Mutations in a minibinder designed against a ChsH2 OB-fold protein

The target was the ChsH2 C-terminal OB-fold domain-containing protein of Steroidobacter denitrificans.

Target sequence: MKRRHIAPDLFEETSAGPRLVGGRNKTDGRVVFPLPGGSERELYERMLLGSKGTLWGWTVQRFRPGSPPYAGAGKDDFRPFVVGFLSIPDEVIVEGYIEAEPDTLRVGQPMELTTRVFSTNADGTEVTIYAFRPTI

Starting binder sequence: GRERTIKIFDKEREQPYEFHMSTERDPRQNDPVAFLLEVLEEAEDKDADEFLEVLVEKFSKLMGRKMSEREVKERFKRNPNFRRLYFIIQ

This is the structural model for those sequences.
Amino acid sequence: MKRRHIAPDLFEETSAGPRLVGGRNKTDGRVVFPLPGGSERELYERMLLGSKGTLWGWTVQRFRPGSPPYAGAGKDDFRPFVVGFLSIPDEVIVEGYIEAEPDTLRVGQPMELTTRVFSTNADGTEVTIYAFRPTI
Amino acid sequence: GRERTIKIFDKEREQPYEFHMSTERDPRQNDPVAFLLEVLEEAEDKDADEFLEVLVEKFSKLMGRKMSEREVKERFKRNPNFRRLYFIIQ
């Protein structure tokens, strides 16, 4: 089974699970996600972010988006999805998919990093992206 | 934890977009989230077209020049901290 990440150097697998790739600004120490590329890359030291945090905020997309970047299921099998903001202690707030039923979520809820299949290419290659899910 | 719901209405949908978020702010949070919160608070209870107008105004102030709706949509869509929220302004 072939797998690849939706983007290079966005997250990486470790022996303890997936980790997001962020940056620490060399001058002021602020943490950002994702790690910037191009000319700004040199301003940051690459770092792996914490994999746990708390839900800072969330919203639900209840209707199929009319245009990219949505690459989900077709018209008749669209399912609502949750976008949320995970506050990683002393680091950064990260926007991502939340794998939970919307009516079970609450601000401050403990969350952890996971991965999910975002799409499957015609050749069967699974494209993965990071997501967050409740830890309890 | 304390939470707040901000609603943005859509002319073509009966149900609003609902943003649930902490009522607490941490000024050490990343600037994109703080920016989004400012837009949402100003656009509370307005529709998606008005949300876009607020977004354009705030982006223009941030960049120090007037920006078009097209320009703002492209930046919003490309920003990894907002692109999953593009459905509001498409």

All structures and outcomes described here were predicted by computer, and none was measured in an experiment.

The first mutant, R84M, was predicted to be neutral relative to the starting binder, which remained the reference. Arg84, in the binder's fourth helix, had formed a salt bridge with target Glu95 and a hydrogen bond to Tyr130. Methionine gave these up but kept a backbone hydrogen bond to Glu95 and lay against target Trp58, Thr59, Val83 and Phe85. New nonpolar packing may have offset the lost polar contacts.

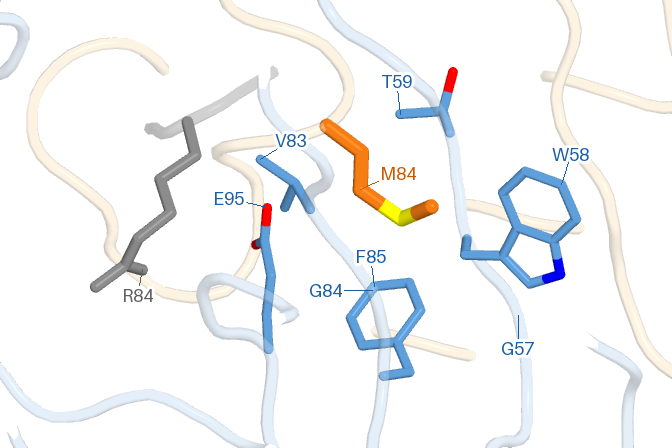
R84M near target Trp58, Val83, Phe85 and Glu95, with the old binder laid onto the new pose, the old side chain gray, the new one orange and target residues blue. In every panel, a dashed line is a polar contact in that particular model; a bond that most other predictions lack is treated as absent in the text.

The combination of Q15E, Y17W and S22N was disfavored by the calculation. In the binder's second strand, Asn22 preserved the backbone pairing with target Trp56 and also reached Val107, while the bulky Trp17 only grazed target Phe63. Glu15, in the preceding loop, made no lasting contact. Binder Gln90 lost its hydrogen bond to target Ser67, but no single mutation could be blamed.

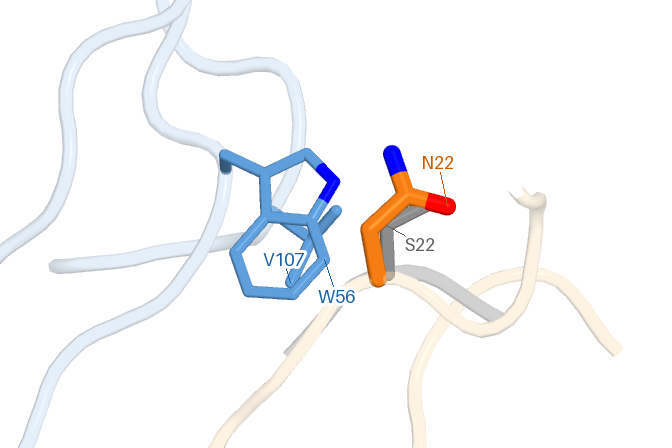
S22N beside target Trp56 and Val107.

F87T was computed to be unfavorable. Phe87, in the binder's fourth helix, had rested against target Gln61. Threonine hydrogen-bonded to that residue and touched Pro65, yet these contacts apparently did not make up for the broad surface of an aromatic ring.

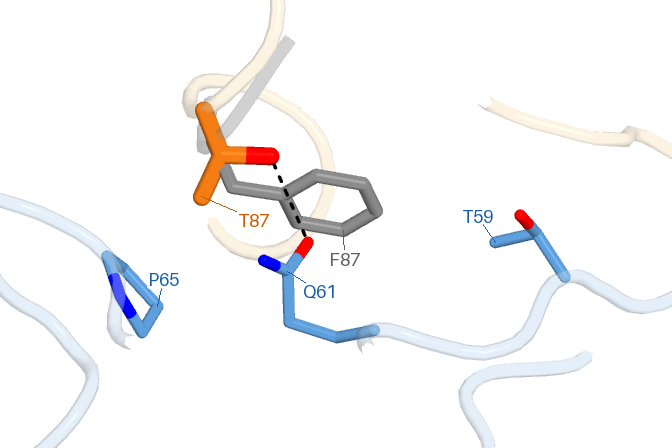
F87T with target Thr59, Gln61 and Pro65.

Together, R75D and N81Q were predicted to be deleterious. Position 75, in the binder's third helix, stayed clear of the target with either charge. In the following loop, Gln81 bonded to the backbone of target Phe33, which Asn81 had only brushed, while binder Leu85 left target Val83. These small shifts did not clearly explain the result.

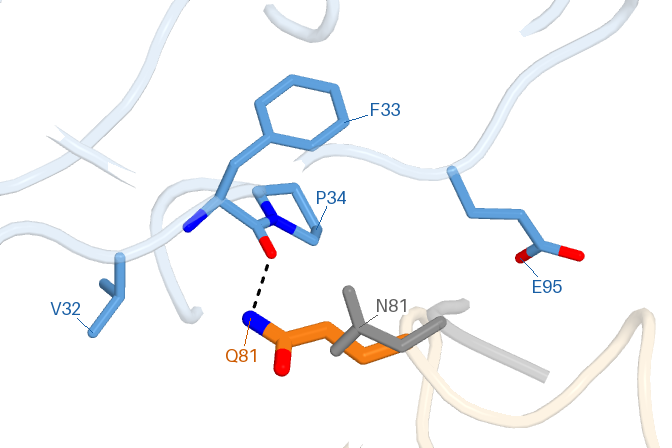
N81Q near target Phe33, Pro34 and Glu95.

The calculation disfavored the mutant carrying Y17F, K77R and L85M. Phe17 gained packing against target Thr59, and Arg77 lost the lysine's faint contact with target Pro68. In the binder's fourth helix, Leu85 had covered target Val83 and Phe85, whereas the more flexible methionine found no stable partner. Uncovering that hydrophobic patch may have contributed.

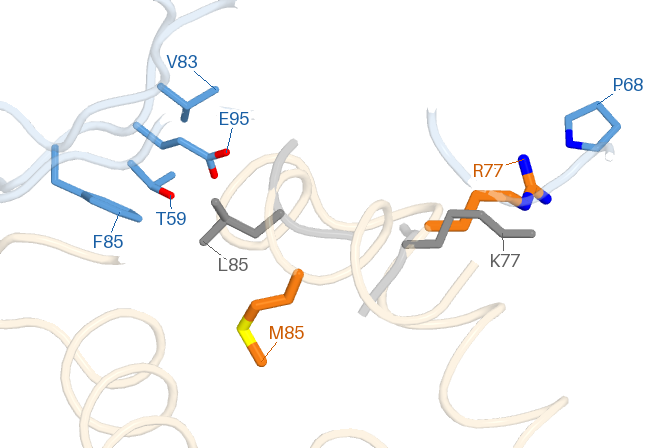
L85M and K77R with target Pro68, Val83 and Phe85.

F19M paired with K77R was also computed to be unfavorable. In the binder's second strand, Met19 extended the phenylalanine's contact with target Thr59 to Gly57, Trp58 and Phe85. Arg77 again stayed off the target, and binder Gln90 released target Ser67. Touching more residues did not guarantee a better design.

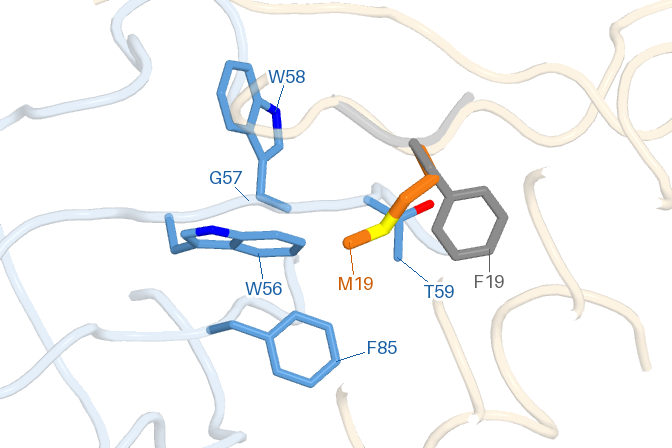
F19M against target Trp56, Gly57, Trp58, Thr59 and Phe85.

R2Y was predicted to be strongly deleterious, and the mutant could not be placed on the target with confidence. Arg2, near the binder's amino terminus, had scarcely reached target Val107, so its contacts did not account for so large an effect.

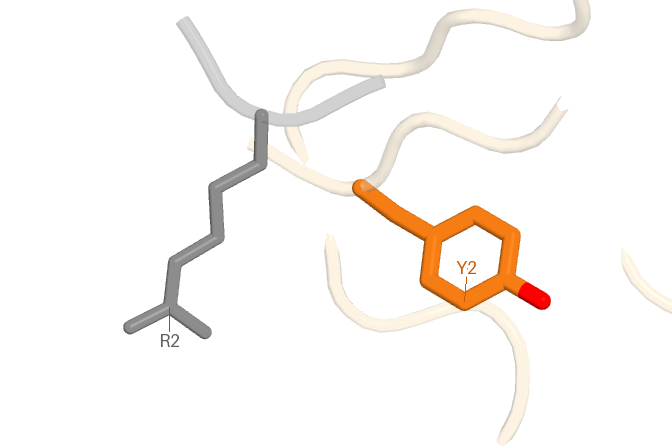
R2Y laid onto the reference pose, with no target residue close enough to be drawn.

The mutant with Q29K, R84M and Q90N was computed to be about equal to the reference, which was retained. Lys29 lost the binder loop's contacts with target Arg30 and Ile93, Met84 kept only its backbone bond to target Glu95, and Asn90 hardly reached target Ser67. New packing by binder Tyr17 on target Phe63, and by binder Arg83 on Glu95, may have compensated.

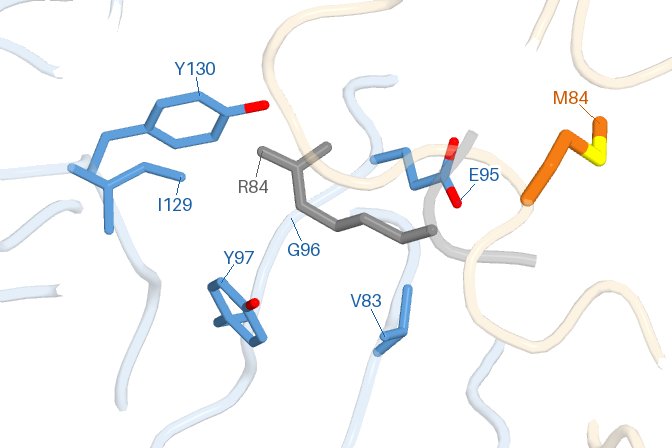
R84M near target Val83, Glu95, Tyr97 and Tyr130.

Combining M21A, R84H and L85F gave a result predicted to be deleterious. Ala21 still touched target Trp56, and binder Phe85 met target Phe85 but not Val83. His84 touched only target Val83, losing the arginine's bonds to Glu95 and Tyr130. Unlike methionine, it lacked even the backbone bond to Glu95, a possible contributor to the decline.

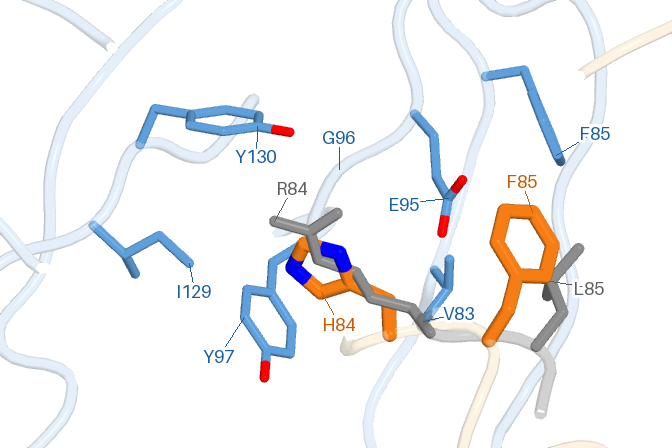
R84H and L85F with target Val83, Phe85, Glu95 and Tyr130.

R25E, R84M and Q90N together were favored by the calculation, and this mutant became the reference. In the loop after the binder's second strand, Arg25 had made no lasting contact. Glu25 lay against target Trp56, bonded to it through the backbone, and hydrogen-bonded to target Ser87, whose hydroxyl is a natural partner for a carboxylate. Met84 packed on target Thr59, Val83 and Phe85, Asn90 maintained the bond to target Ser67, and binder Asn81 bonded to the backbone of target Phe33. Because the other two mutations had appeared in neutral mutants, R25E was a plausible source of the gain, although it was never tested alone.

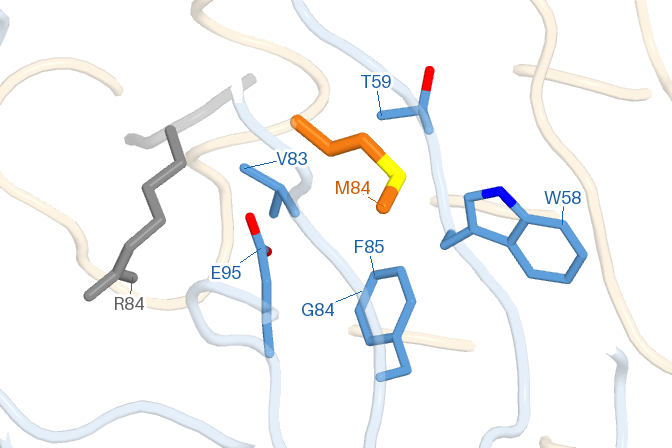
R84M near target Thr59, Val83, Phe85 and Glu95, with the old binder laid onto the new pose.

Adding R13H and M21Y was computed to be favorable, and both were carried into a new reference. His13, in a binder loop, packed on target Phe63 as arginine had, and Tyr21, in the second strand, took over the methionine's contact with target Trp56. Both changes placed a ring beside an aromatic target residue, which may have improved the fit. Binder Phe19 also shifted from target Thr59 onto Trp56, Trp58 and Phe85.

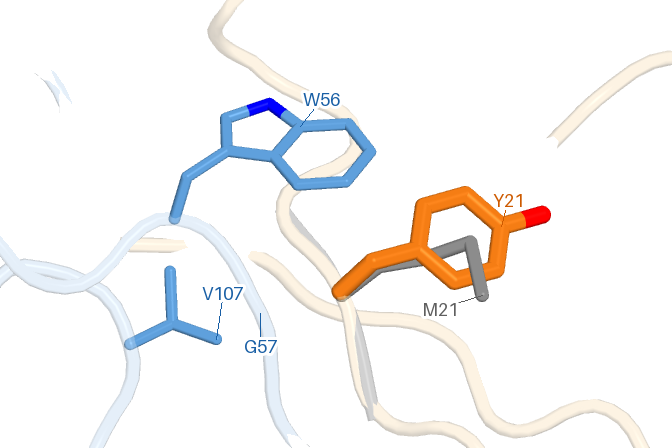
M21Y beside target Trp56, Gly57 and Val107.

The calculation went against E3D, Y21F and E25R in combination. Asp3 still touched target Val107, and Phe21 still touched target Trp56. The restored Arg25, however, lost the glutamate's contacts with target Trp56 and Ser87, and binder Asp31 lost its salt bridge to target Arg30. This was consistent with a preference for glutamate at position 25, without proving it.

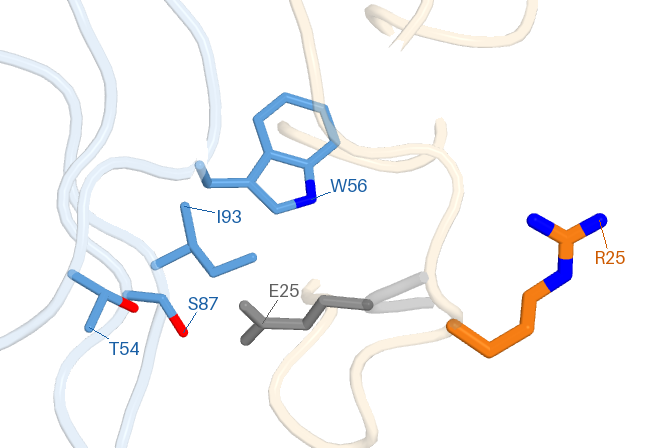
E25R near target Thr54, Trp56, Ser87 and Ile93.

V33A alone was predicted to be beneficial and was incorporated into the reference. Val33, in the binder's first helix, had pressed against target Trp56, Phe85 and Ile93, and alanine kept the contacts with Trp56 and Ile93. Elsewhere, binder Gln15 bonded to target Arg62 and binder Phe19 reached target Gly57, while binder Asn30 left Ile93. The smaller side chain perhaps let the binder settle more comfortably over this bulky hydrophobic surface.

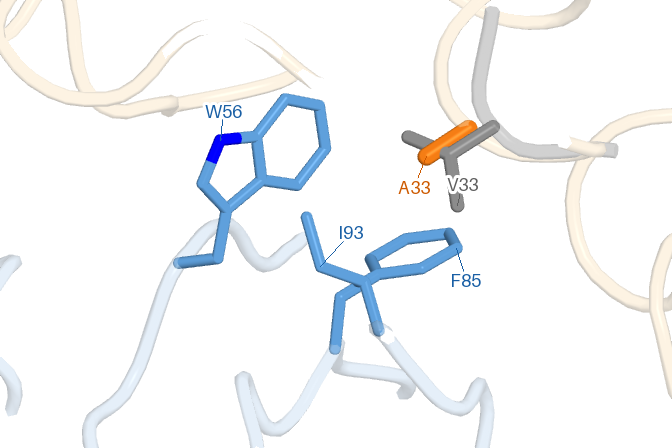
V33A facing target Trp56, Phe85 and Ile93.

N81G was disfavored by the calculation. Glycine could not reproduce the asparagine's hydrogen bond to the backbone of target Phe33, and nearby binder Arg83 lost some of its hold on target Glu95. Removing the side chain may have loosened the loop leading into the fourth helix.

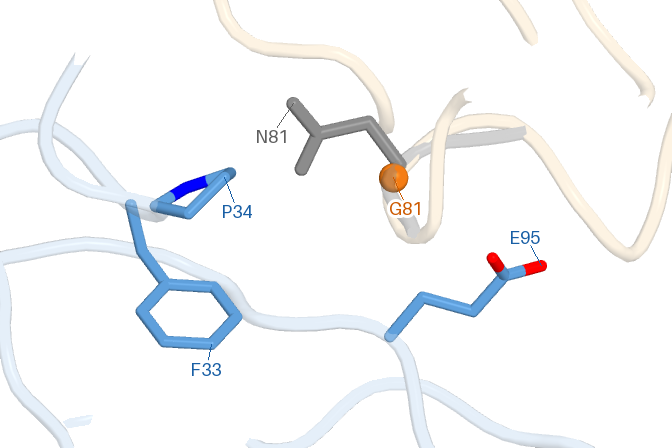
N81G with target Phe33, Pro34 and Glu95.

The mutant bearing S22N, R78A and N81Q was computed to be unfavorable. Asn22 added packing on target Trp56 and Val107, while loop position 78 remained out of contact. Gln81 leaned on target Phe33 instead of bonding to its backbone, and binder Arg83 no longer packed on target Glu95.

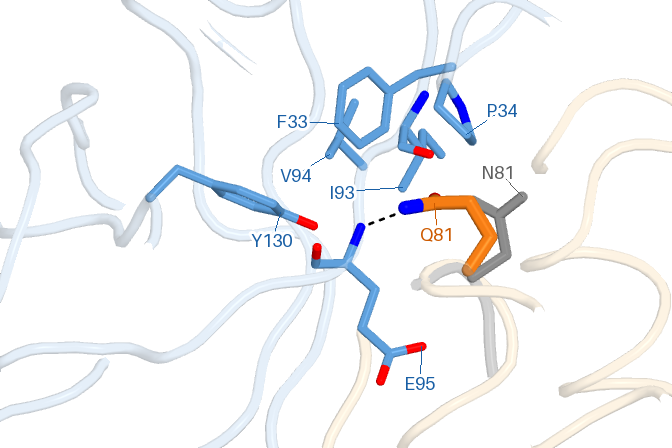
N81Q among target Phe33, Pro34, Glu95 and Tyr130.

On its own, N81Q was predicted to be deleterious. Glutamine exchanged the bond to target Phe33 for bonds to Tyr130 and the Glu95 backbone. Meanwhile, binder Pro80 left target Pro34, and binder Arg83 lost its bond to the Glu95 backbone. Since glutamine had also appeared in a disfavored mutant that did bond to Phe33, the length of asparagine and its fit in the loop probably mattered beyond that one bond.

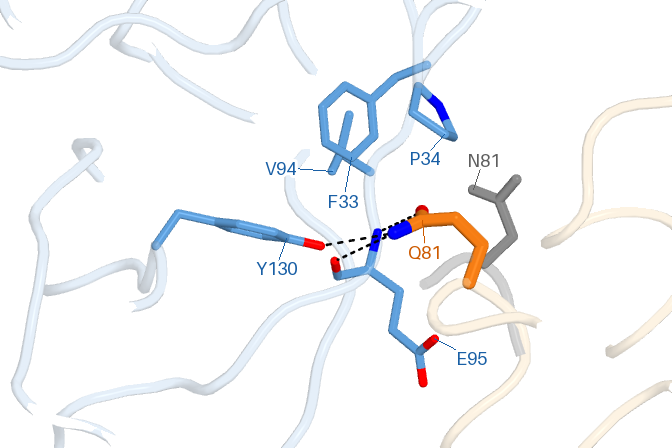
N81Q near target Phe33, Val94, Glu95 and Tyr130.

S22N, E53K and N81Q were jointly disfavored. Asn22 again reached target Val107, and position 53, in the binder's second helix, made no contact with either charge. Gln81 packed on target Phe33 and Val94 and bonded to the Glu95 backbone, while binder Phe19 left target Trp58. N81Q alone could have accounted for the decline.

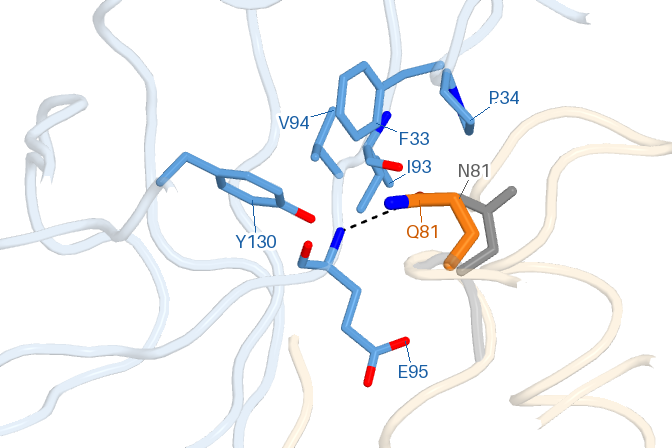
N81Q with target Phe33, Ile93, Val94 and Glu95.

The calculation rated R28E, N81Q and R83Q together as unfavorable. Glu28 removed a like-charge pairing with target Arg30, but also lost that binder loop's bonds to the backbone of target Val31 and Glu91. Gln81 bonded to the target backbone at Ile93 and Glu95 rather than Phe33. Gln83 kept a backbone bond to Glu95 but gave up the arginine's contacts with target Tyr97 and Tyr130. The separate costs could not be distinguished.

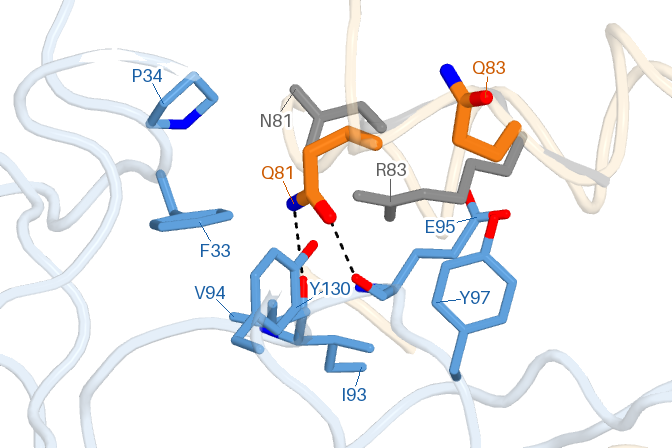
N81Q and R83Q near target Phe33, Glu95, Tyr97 and Tyr130.

The best design overall carried R13H, M21Y, R25E, V33A, R84M and Q90N. It was computed to be far more favorable than the starting binder, and its interface was predicted with confidence.

Final binder sequence: GRERTIKIFDKEHEQPYEFHYSTEEDPRQNDPAAFLLEVLEEAEDKDADEFLEVLVEKFSKLMGRKMSEREVKERFKRNPNFRMLYFIIN

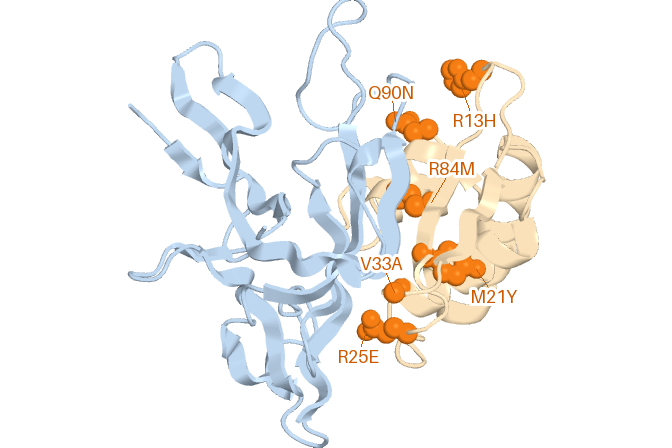
The final complex, with the target pale blue, the binder pale orange and side chains that differ from the start shown as orange spheres.

For this target, the predictions favored a binder strand, residues 18 to 22, paired through its backbone with target Trp56, Trp58 and Thr59. Around target Trp56, Phe85 and Ile93, they favored aromatic side chains at binder positions 19 and 21 and a small one at 33, supported by Leu36 and Leu37. Glu25 supplied a polar link to target Ser87, and Asp31 a counter-charge to target Arg30. In and before the binder's fourth helix, the preferred arrangement had Asn81 at the backbone of target Phe33, Arg83 against target Glu95, Tyr97 and Tyr130, and an aromatic ring at 87 beside target Gln61. Position 84 tolerated arginine or methionine, both with a backbone bond to Glu95.

The clearest substitutions to avoid were tyrosine at binder position 2, glycine or glutamine at 81, and threonine at 87. Asparagine at 22 and arginine at 77 were also suspect, although they were tested only in combinations. An added contact or hydrogen bond was not in itself enough to improve the prediction.